Target, an orphan protein from Morganellaceae: MSIDKSQWAKIAAELQSLFCCIRFKYQDTVISIYREKVSESRTHLVVYFDNKISAAWSNEKSEHYNPLTKLFWRSRTQALYSKSRIADAEKLLGKRHVKQHMSYMYKTTAYLVPLFPNSAALIRQYKKIEGLEWLADQALILSGGEHA

Starting minibinder, 72 residues: QDRDADKLLEFLVELIESGEVNVEIDASDAGFSSSSSLLEIFLRLMRRFGGNPNLIIEYDPSSKRLKIRRRR

Predicted starting complex, target first:
């Protein structure tokens, strides 16, 4: 049931391939990982649930929200204000004033993306997921149209 | 850099912001030689509009199709 160290090594090797096709099962969902071009010179590992990806899945306000994105997608942070903008405010108003009365300037927001830049980043996250099953030799069965 | 993908994205952004959108784009229909251009467009749309609960933006890697519609 649990993916052991030897299996993770095999998964890591496959994730390096341009033709990577790794499938996991978690609860009733198949999680597929493909390496795809995201720009002219760059590939990323792209995460699909049941062979689809939807922007609404990571939006907690959407009726189509899918909480599996918190487990399987990569969390990123974005600062609300740039470091230079914060520095300008601190120079103008004083660091103590900005920290006490404009603390919102230091906040970041988190968002989820269906991309991992490399195998190590993906494995570091997925190793922690309880109940994750590797479908090592089941690609034929899953592609055979069990569910339309 | 695929200039056709940039132009398609620009068009899709304008269409979305105009209010009524129900679009399905196939890589062969869009004239793209590679499905990676539609994936790039999906990712850019997700970044920009993923917070809008009334928009459904989906990509299917098997059929190489991008769908954009407003929820009913």
């Amino acid at each position: 049931m649990s993916i052991d160290k030897s299996q993770w090594a095999k998964i890591a090797a496959e994730l390096q391939s341009l033709f990577c096709c790794i499938r996991f099962k978690y609860q009733d969902t198949v999680i597929s990982i493909y390496r795809e071009k995201v720009s002219e010179s760059r590939t990323h590992l792209v995460v699909y649930f049941d062979n689809k990806i939807s922007a609404a899945w990571s939006n907690e306000k959407s009726e189509h929200y899918n909480p599996l994105t918190k487990l399987f997608w990569r969390s990123r942070t974005q600062a609300l204000y740039s470091k230079s903008r914060i520095a300008d405010a601190e120079k103008l108003l004083g660091k103590r004033h900005v920290k006490q009365h404009m603390s919102y300037m230091y906040k970041t927001t988190a968002y989820l993306v269906p991309l991992f830049p490399n195998s190590a980043a993906l494995i570091r996250q997925y190793k922690k997921i309880e109940g994750l099953e590797w479908l090592a030799d089941q690609a034929l069965i899953l592609s055979g149209g069990e569910h339309a | 850099q695929d200039r056709d993908a940039d132009k398609l994205l620009e068009f899709l952004v304008e269409l979305i912001e105009s209010g009524e959108v129900n679009v399905e784009i196939d890589a062969s229909d869009a004239g793209f030689s590679s499905s990676s251009s539609l994936l790039e467009i999906f990712l850019r749309l997700m970044r920009r509009f993923g917070g809008n609960p009334n928009l459904i933006i989906e990509y299917d890697p098997s059929s190489k199709r991008l769908k954009i519609r407003r929820r009913r």

The site combines target strands, including Glu36 to Val38, Tyr48 and Ile53, with neighboring helical and loop residues such as Ala55, Trp73 and Pro114. The binder lays its second helix across this surface, while its second strand forms backbone hydrogen bonds with target Ile53 and Ala55.

All structures and mutation effects here are computed, not measured. Each mutant is built on and compared with the template, the best design so far.

## Mutant 1: Leu39

Does p.Leu39Arg improve complementarity with the target? No, predicted binding worsens. Leu39, in the binder's second helix, rests against target Glu36 and Val46. With arginine the complex cannot be placed reliably, so its contacts are unknown. A long, charged side chain may fit poorly here despite the nearby glutamate. Leucine stays.

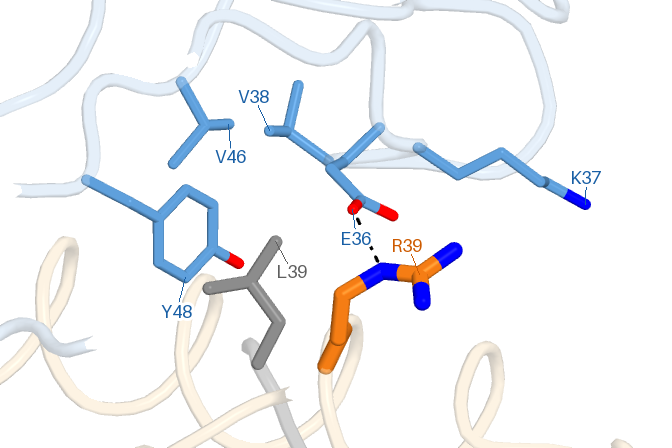
p.Leu39Arg near target Glu36, Val46 and Tyr48, with the old side chain gray, the new one orange and target residues blue. Only one of the repeated predictions is pictured each time, with dashes for its possible hydrogen bonds; the text goes by what most predictions agree on, which may be fewer bonds.

## Mutant 2: Glu40

After p.Glu40Ile, is the binder expected to attach better? Yes, it is. Glu40, on the same helix, only grazes target Val38. Isoleucine settles against that valine, although binder Leu43 loses touch with it. A branched hydrocarbon probably covers this nonpolar spot better than a carboxylate can. This mutant becomes the template.

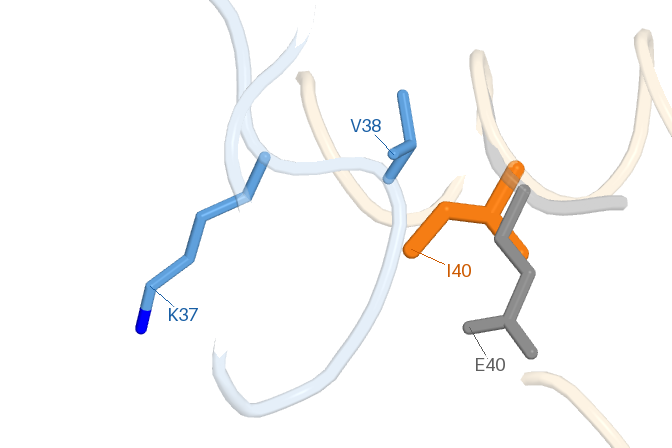
p.Glu40Ile beside target Lys37 and Val38.

## Mutant 3: Glu24

Is predicted binding worse or better with p.Glu24Asp? Neither; it is about the same. This position in the binder's first strand makes no lasting target contact with either acid, which probably explains the indifference. Binder Asp2 gains a contact with target Glu40, to no evident benefit. The template stands.

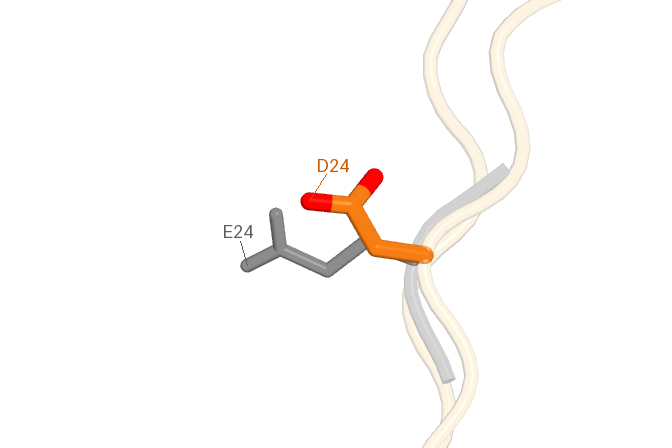
p.Glu24Asp, with no target residue close enough to draw.

## Mutant 4: Pro61

Does p.Pro61Arg improve the fit to the target? Yes, predicted binding improves greatly. Pro61, in the loop after the binder's second strand, touches target Tyr48 and Asn51. Arginine lies against target Tyr34 and Tyr48, forms a salt bridge with Glu36, and makes a backbone hydrogen bond with Asn51. Its reach, its charge and the backbone NH that proline lacks may all help.

Elsewhere, binder Asp60 meets target Lys52, and binder Leu43 shifts from target Pro114 back to Val38. Binder Phe42 and Arg47 lose contact with target Ala55 and Gln78, respectively. Arg61 joins Ile40 in the template.

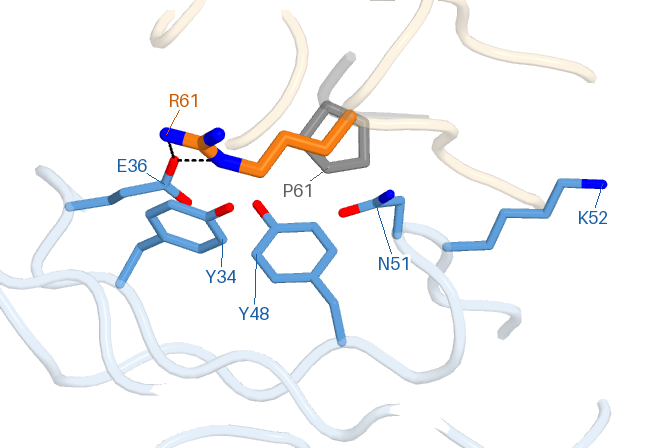
p.Pro61Arg among target Tyr34, Glu36, Tyr48 and Asn51.

## Mutant 5: Ser62

Should the binder attach better after p.Ser62Asp? No, the prediction is about as before. Ser62, in the same binder loop, brushes target Asn51, whereas aspartate sits against it and forms a hydrogen bond. That bond may merely replace one made with water. Serine stays.

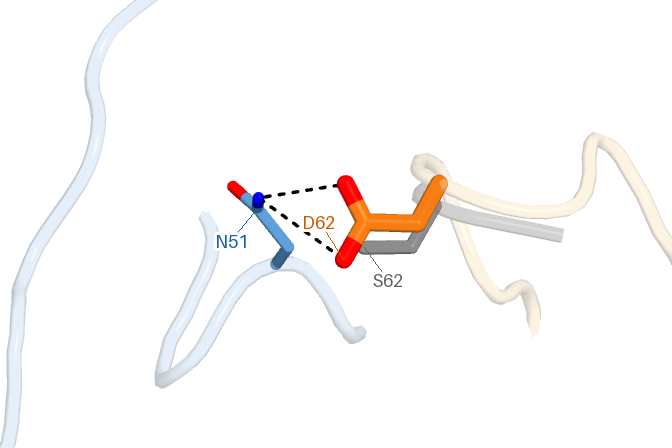
p.Ser62Asp beside target Asn51.

## Mutant 6: Phe42

Is modelled binding worse or better with p.Phe42Ile? Worse. From the binder's second helix, Phe42 reaches target Ile53 and Ser54; isoleucine keeps no stable target contact. Small rearrangements, including binder Leu43 moving from target Val38 to Pro114, do not compensate. Being nonpolar seems insufficient without the ring's reach. Phenylalanine stays.

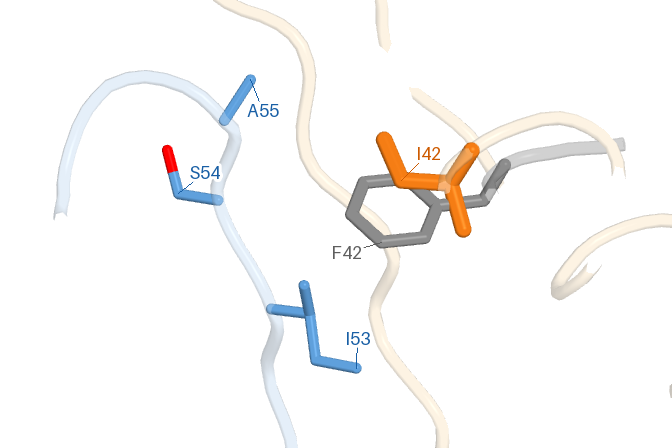
p.Phe42Ile near target Ile53, Ser54 and Ala55.

## Mutant 7: Met46

Does p.Met46Phe improve complementarity at the interface? No, predicted binding is essentially unchanged. Met46, farther along the binder helix, nestles among target Ala55, Trp73 and Pro114. Phenylalanine keeps these neighbors and adds Val113. This nonpolar patch apparently accepts either side chain without rewarding extra bulk. The template stands.

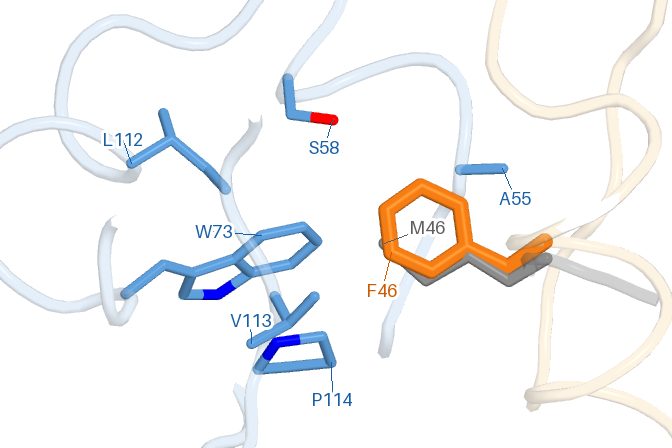
p.Met46Phe among target Ala55, Trp73, Val113 and Pro114.

## Mutant 8: Glu58

Is the binder predicted to hold on better after p.Glu58Leu? No, about as before. Glu58, in the binder's second strand, leans on target Ser54, and leucine also reaches Lys52. These polar neighbors probably offer a hydrocarbon little advantage. Glutamate stays.

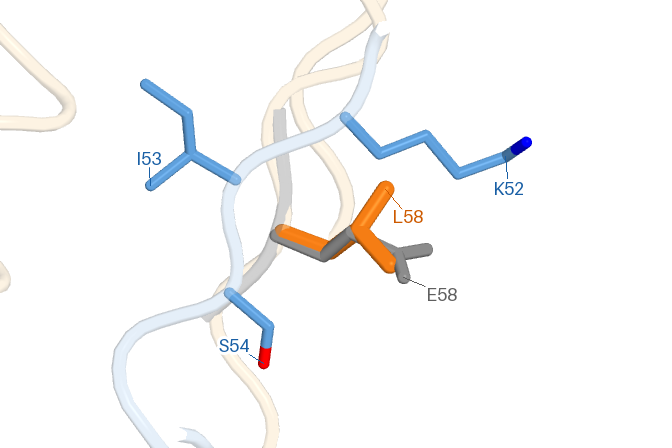
p.Glu58Leu near target Lys52 and Ser54.

## Mutant 9: Arg71

Is computed binding worse or better with p.Arg71Tyr? Neither. Arg71, near the binder's C-terminus, forms a salt bridge with target Glu63, while tyrosine finds no lasting partner. Binder Asp2 also leaves the like-charged target Glu40. The bridge may be worth little, or the changes may offset each other. The template stands.

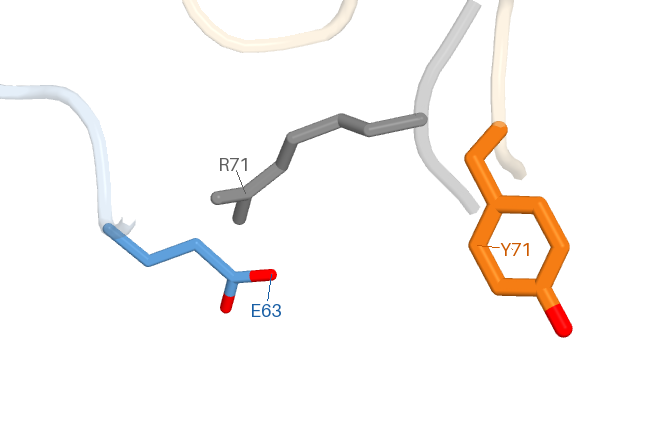
p.Arg71Tyr near target Glu63.

## Mutant 10: Tyr59

Does p.Tyr59Trp make a better match for the target? Yes, predicted binding improves. Tyr59, in the binder's second strand, lies against target Tyr48 and shares a backbone hydrogen bond with Ile53. Tryptophan keeps both interactions and adds a hydrogen bond to Tyr48, so its broader ring and indole NH plausibly suit that tyrosine.

Binder Arg47 also regains its hydrogen bond to target Gln78 and touches Tyr111, while binder Asp2 and Leu39 leave target Glu40 and Val46, respectively. The gain may therefore not be wholly local. Trp59 enters the template.

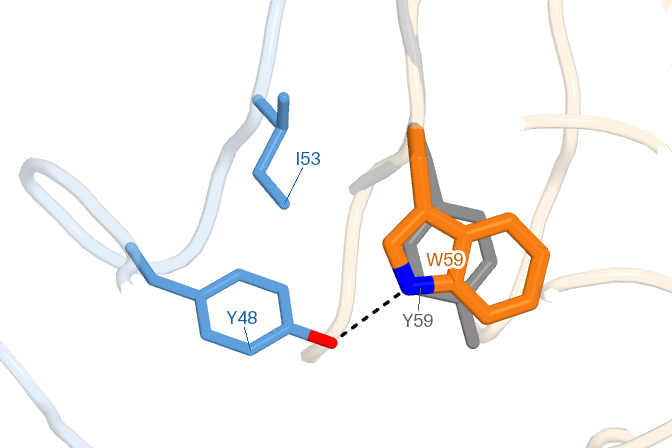
p.Tyr59Trp beside target Tyr48 and Ile53.

## Mutant 11: Glu58

With Trp59 next door, should p.Glu58Leu make the binder attach better? No, the prediction is about as before. Leucine again adds target Lys52 to the Ser54 contact that glutamate makes, and the new neighbor does not seem to make this more valuable. Glutamate stays.

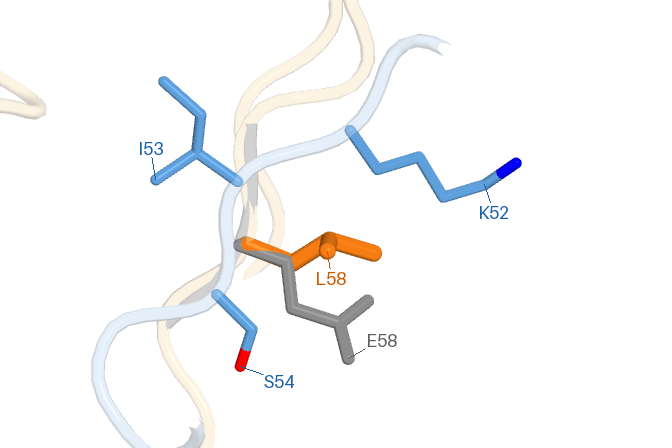
p.Glu58Leu near target Lys52, Ile53 and Ser54.

## Mutant 12: Glu58

Is predicted binding worse or better with p.Glu58Val? Neither. Valine, generally comfortable in strands, touches target Ser54 just as glutamate does. With an acid and two hydrocarbons faring alike, this binder position appears tolerant. The template stands.

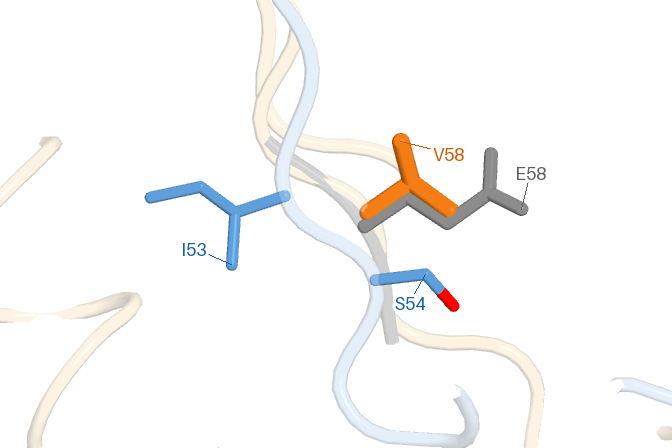
p.Glu58Val beside target Ile53 and Ser54.

## Mutant 13: Arg71

Does p.Arg71Glu improve complementarity? No, modelled binding hardly changes. The binder trades its salt bridge with target Glu63 for contact and a hydrogen bond with target His64. Since both tyrosine and a reversed charge are tolerated, the bridge looks dispensable. Arginine stays.

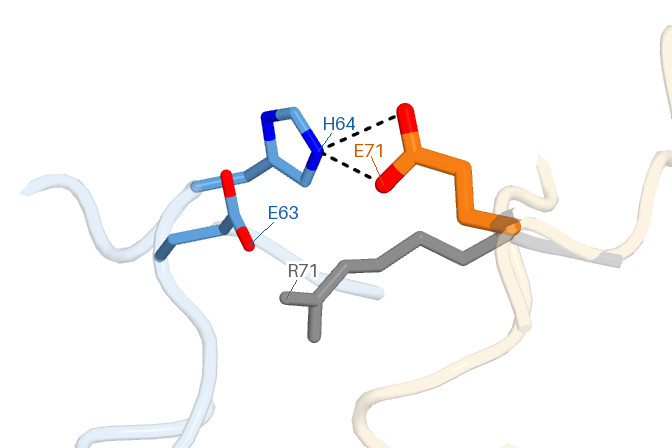
p.Arg71Glu near target Glu63 and His64.

## Mutant 14: Arg47

After p.Arg47His, is the binder expected to attach better? No, about as before. Histidine, in the binder's second helix, keeps arginine's contact with target Tyr111 but loses the hydrogen bond to Gln78. That bond thus seems minor, and an unlikely explanation for the gain with Trp59. The template stands.

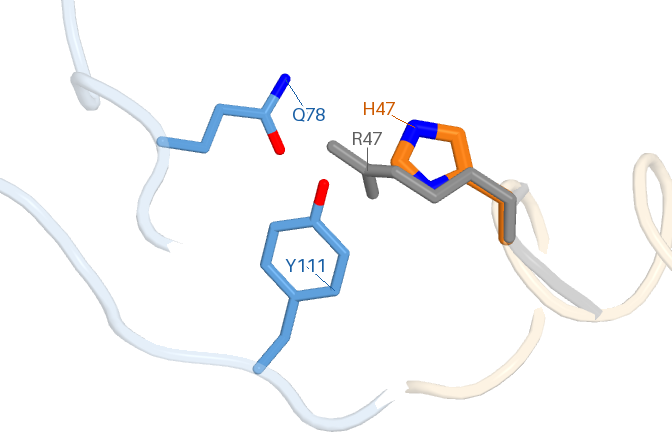
p.Arg47His near target Gln78 and Tyr111.

## Mutant 15: Ile57

Is computed binding worse or better with p.Ile57Val? Neither. This residue in the binder's second strand engages target Ala55 through a backbone hydrogen bond, which valine preserves. Trimming the side chain probably matters little because the main chain makes the contact. Isoleucine stays.

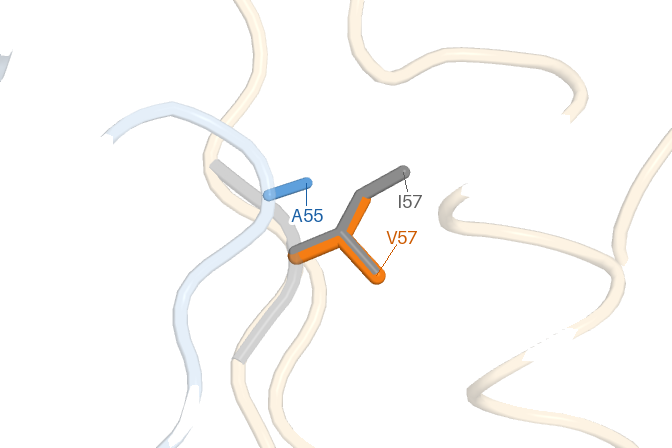
p.Ile57Val beside target Ala55.

## Mutant 16: Ser62

Does p.Ser62Asp improve the interface of the Trp59 template? No, predicted binding is about the same. Here serine already forms a hydrogen bond with target Asn51. Aspartate keeps that bond, and both it and binder Arg61 press closer to the asparagine. Either small polar residue seems adequate, and the template stands.

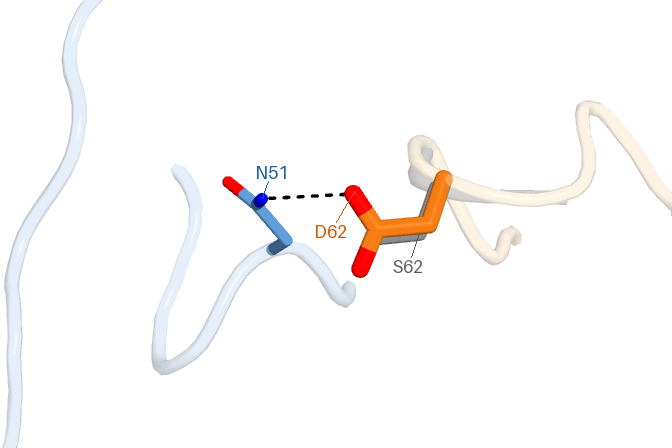
p.Ser62Asp next to target Asn51.

## Mutant 17: Met46

Should the binder attach better after p.Met46Lys? No, it is predicted to attach less well. Lysine retains methionine's contacts with target Ala55, Trp73 and Pro114 and adds a hydrogen bond to the backbone of Leu112. That bond probably cannot repay the cost of taking a charge out of water and into a nonpolar patch, a cost neither methionine nor phenylalanine bears. Methionine stays.

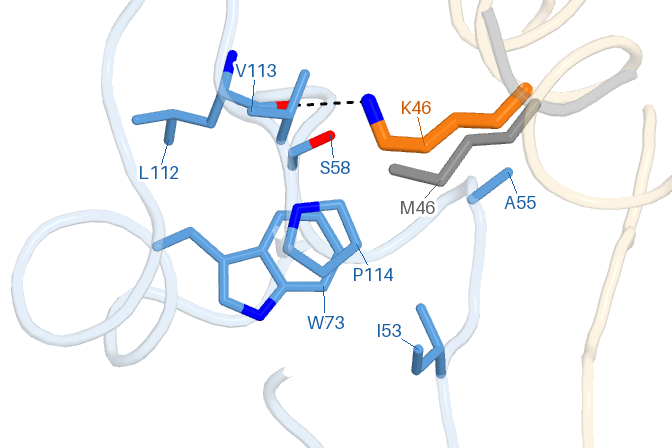
p.Met46Lys among target Ala55, Trp73, Leu112 and Pro114.

## What the target favors

The best design is p.Glu40Ile/p.Tyr59Trp/p.Pro61Arg, with a confidently modelled interface and far better predicted binding than the starting binder.

Its sequence: QDRDADKLLEFLVELIESGEVNVEIDASDAGFSSSSSLLIIFLRLMRRFGGNPNLIIEWDRSSKRLKIRRRR

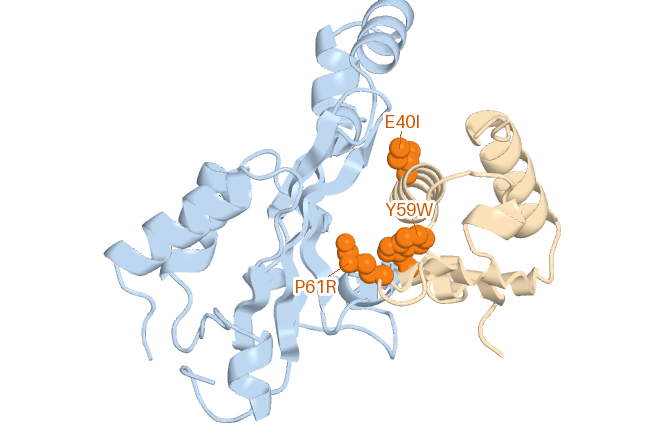
The final complex, with the target pale blue, the binder pale orange and the side chains that differ from the start as orange spheres.

Along the binder's second helix, the predictions favor nonpolar side chains: leucine at 39, isoleucine at 40 against target Val38 and Ser39, phenylalanine at 42 reaching target Ile53, and methionine or phenylalanine at 46 beside target Trp73 and Pro114.

Along the second strand and the following loop, they favor backbone pairing with target Ala55, Ile53 and Asn51, together with tryptophan at 59 against target Tyr48. Arginine at 61, which meets target Tyr34, Tyr48 and Glu36, brings the largest predicted gain.

Binder positions 24, 47, 57, 58, 62 and 71 tolerate the substitutions tried, and extra contacts there bring no clear benefit. The predictions argue against a positive charge at 39 or 46, against replacing the ring at 42 with a shorter branched side chain, and against returning to glutamate at 40 or proline at 61.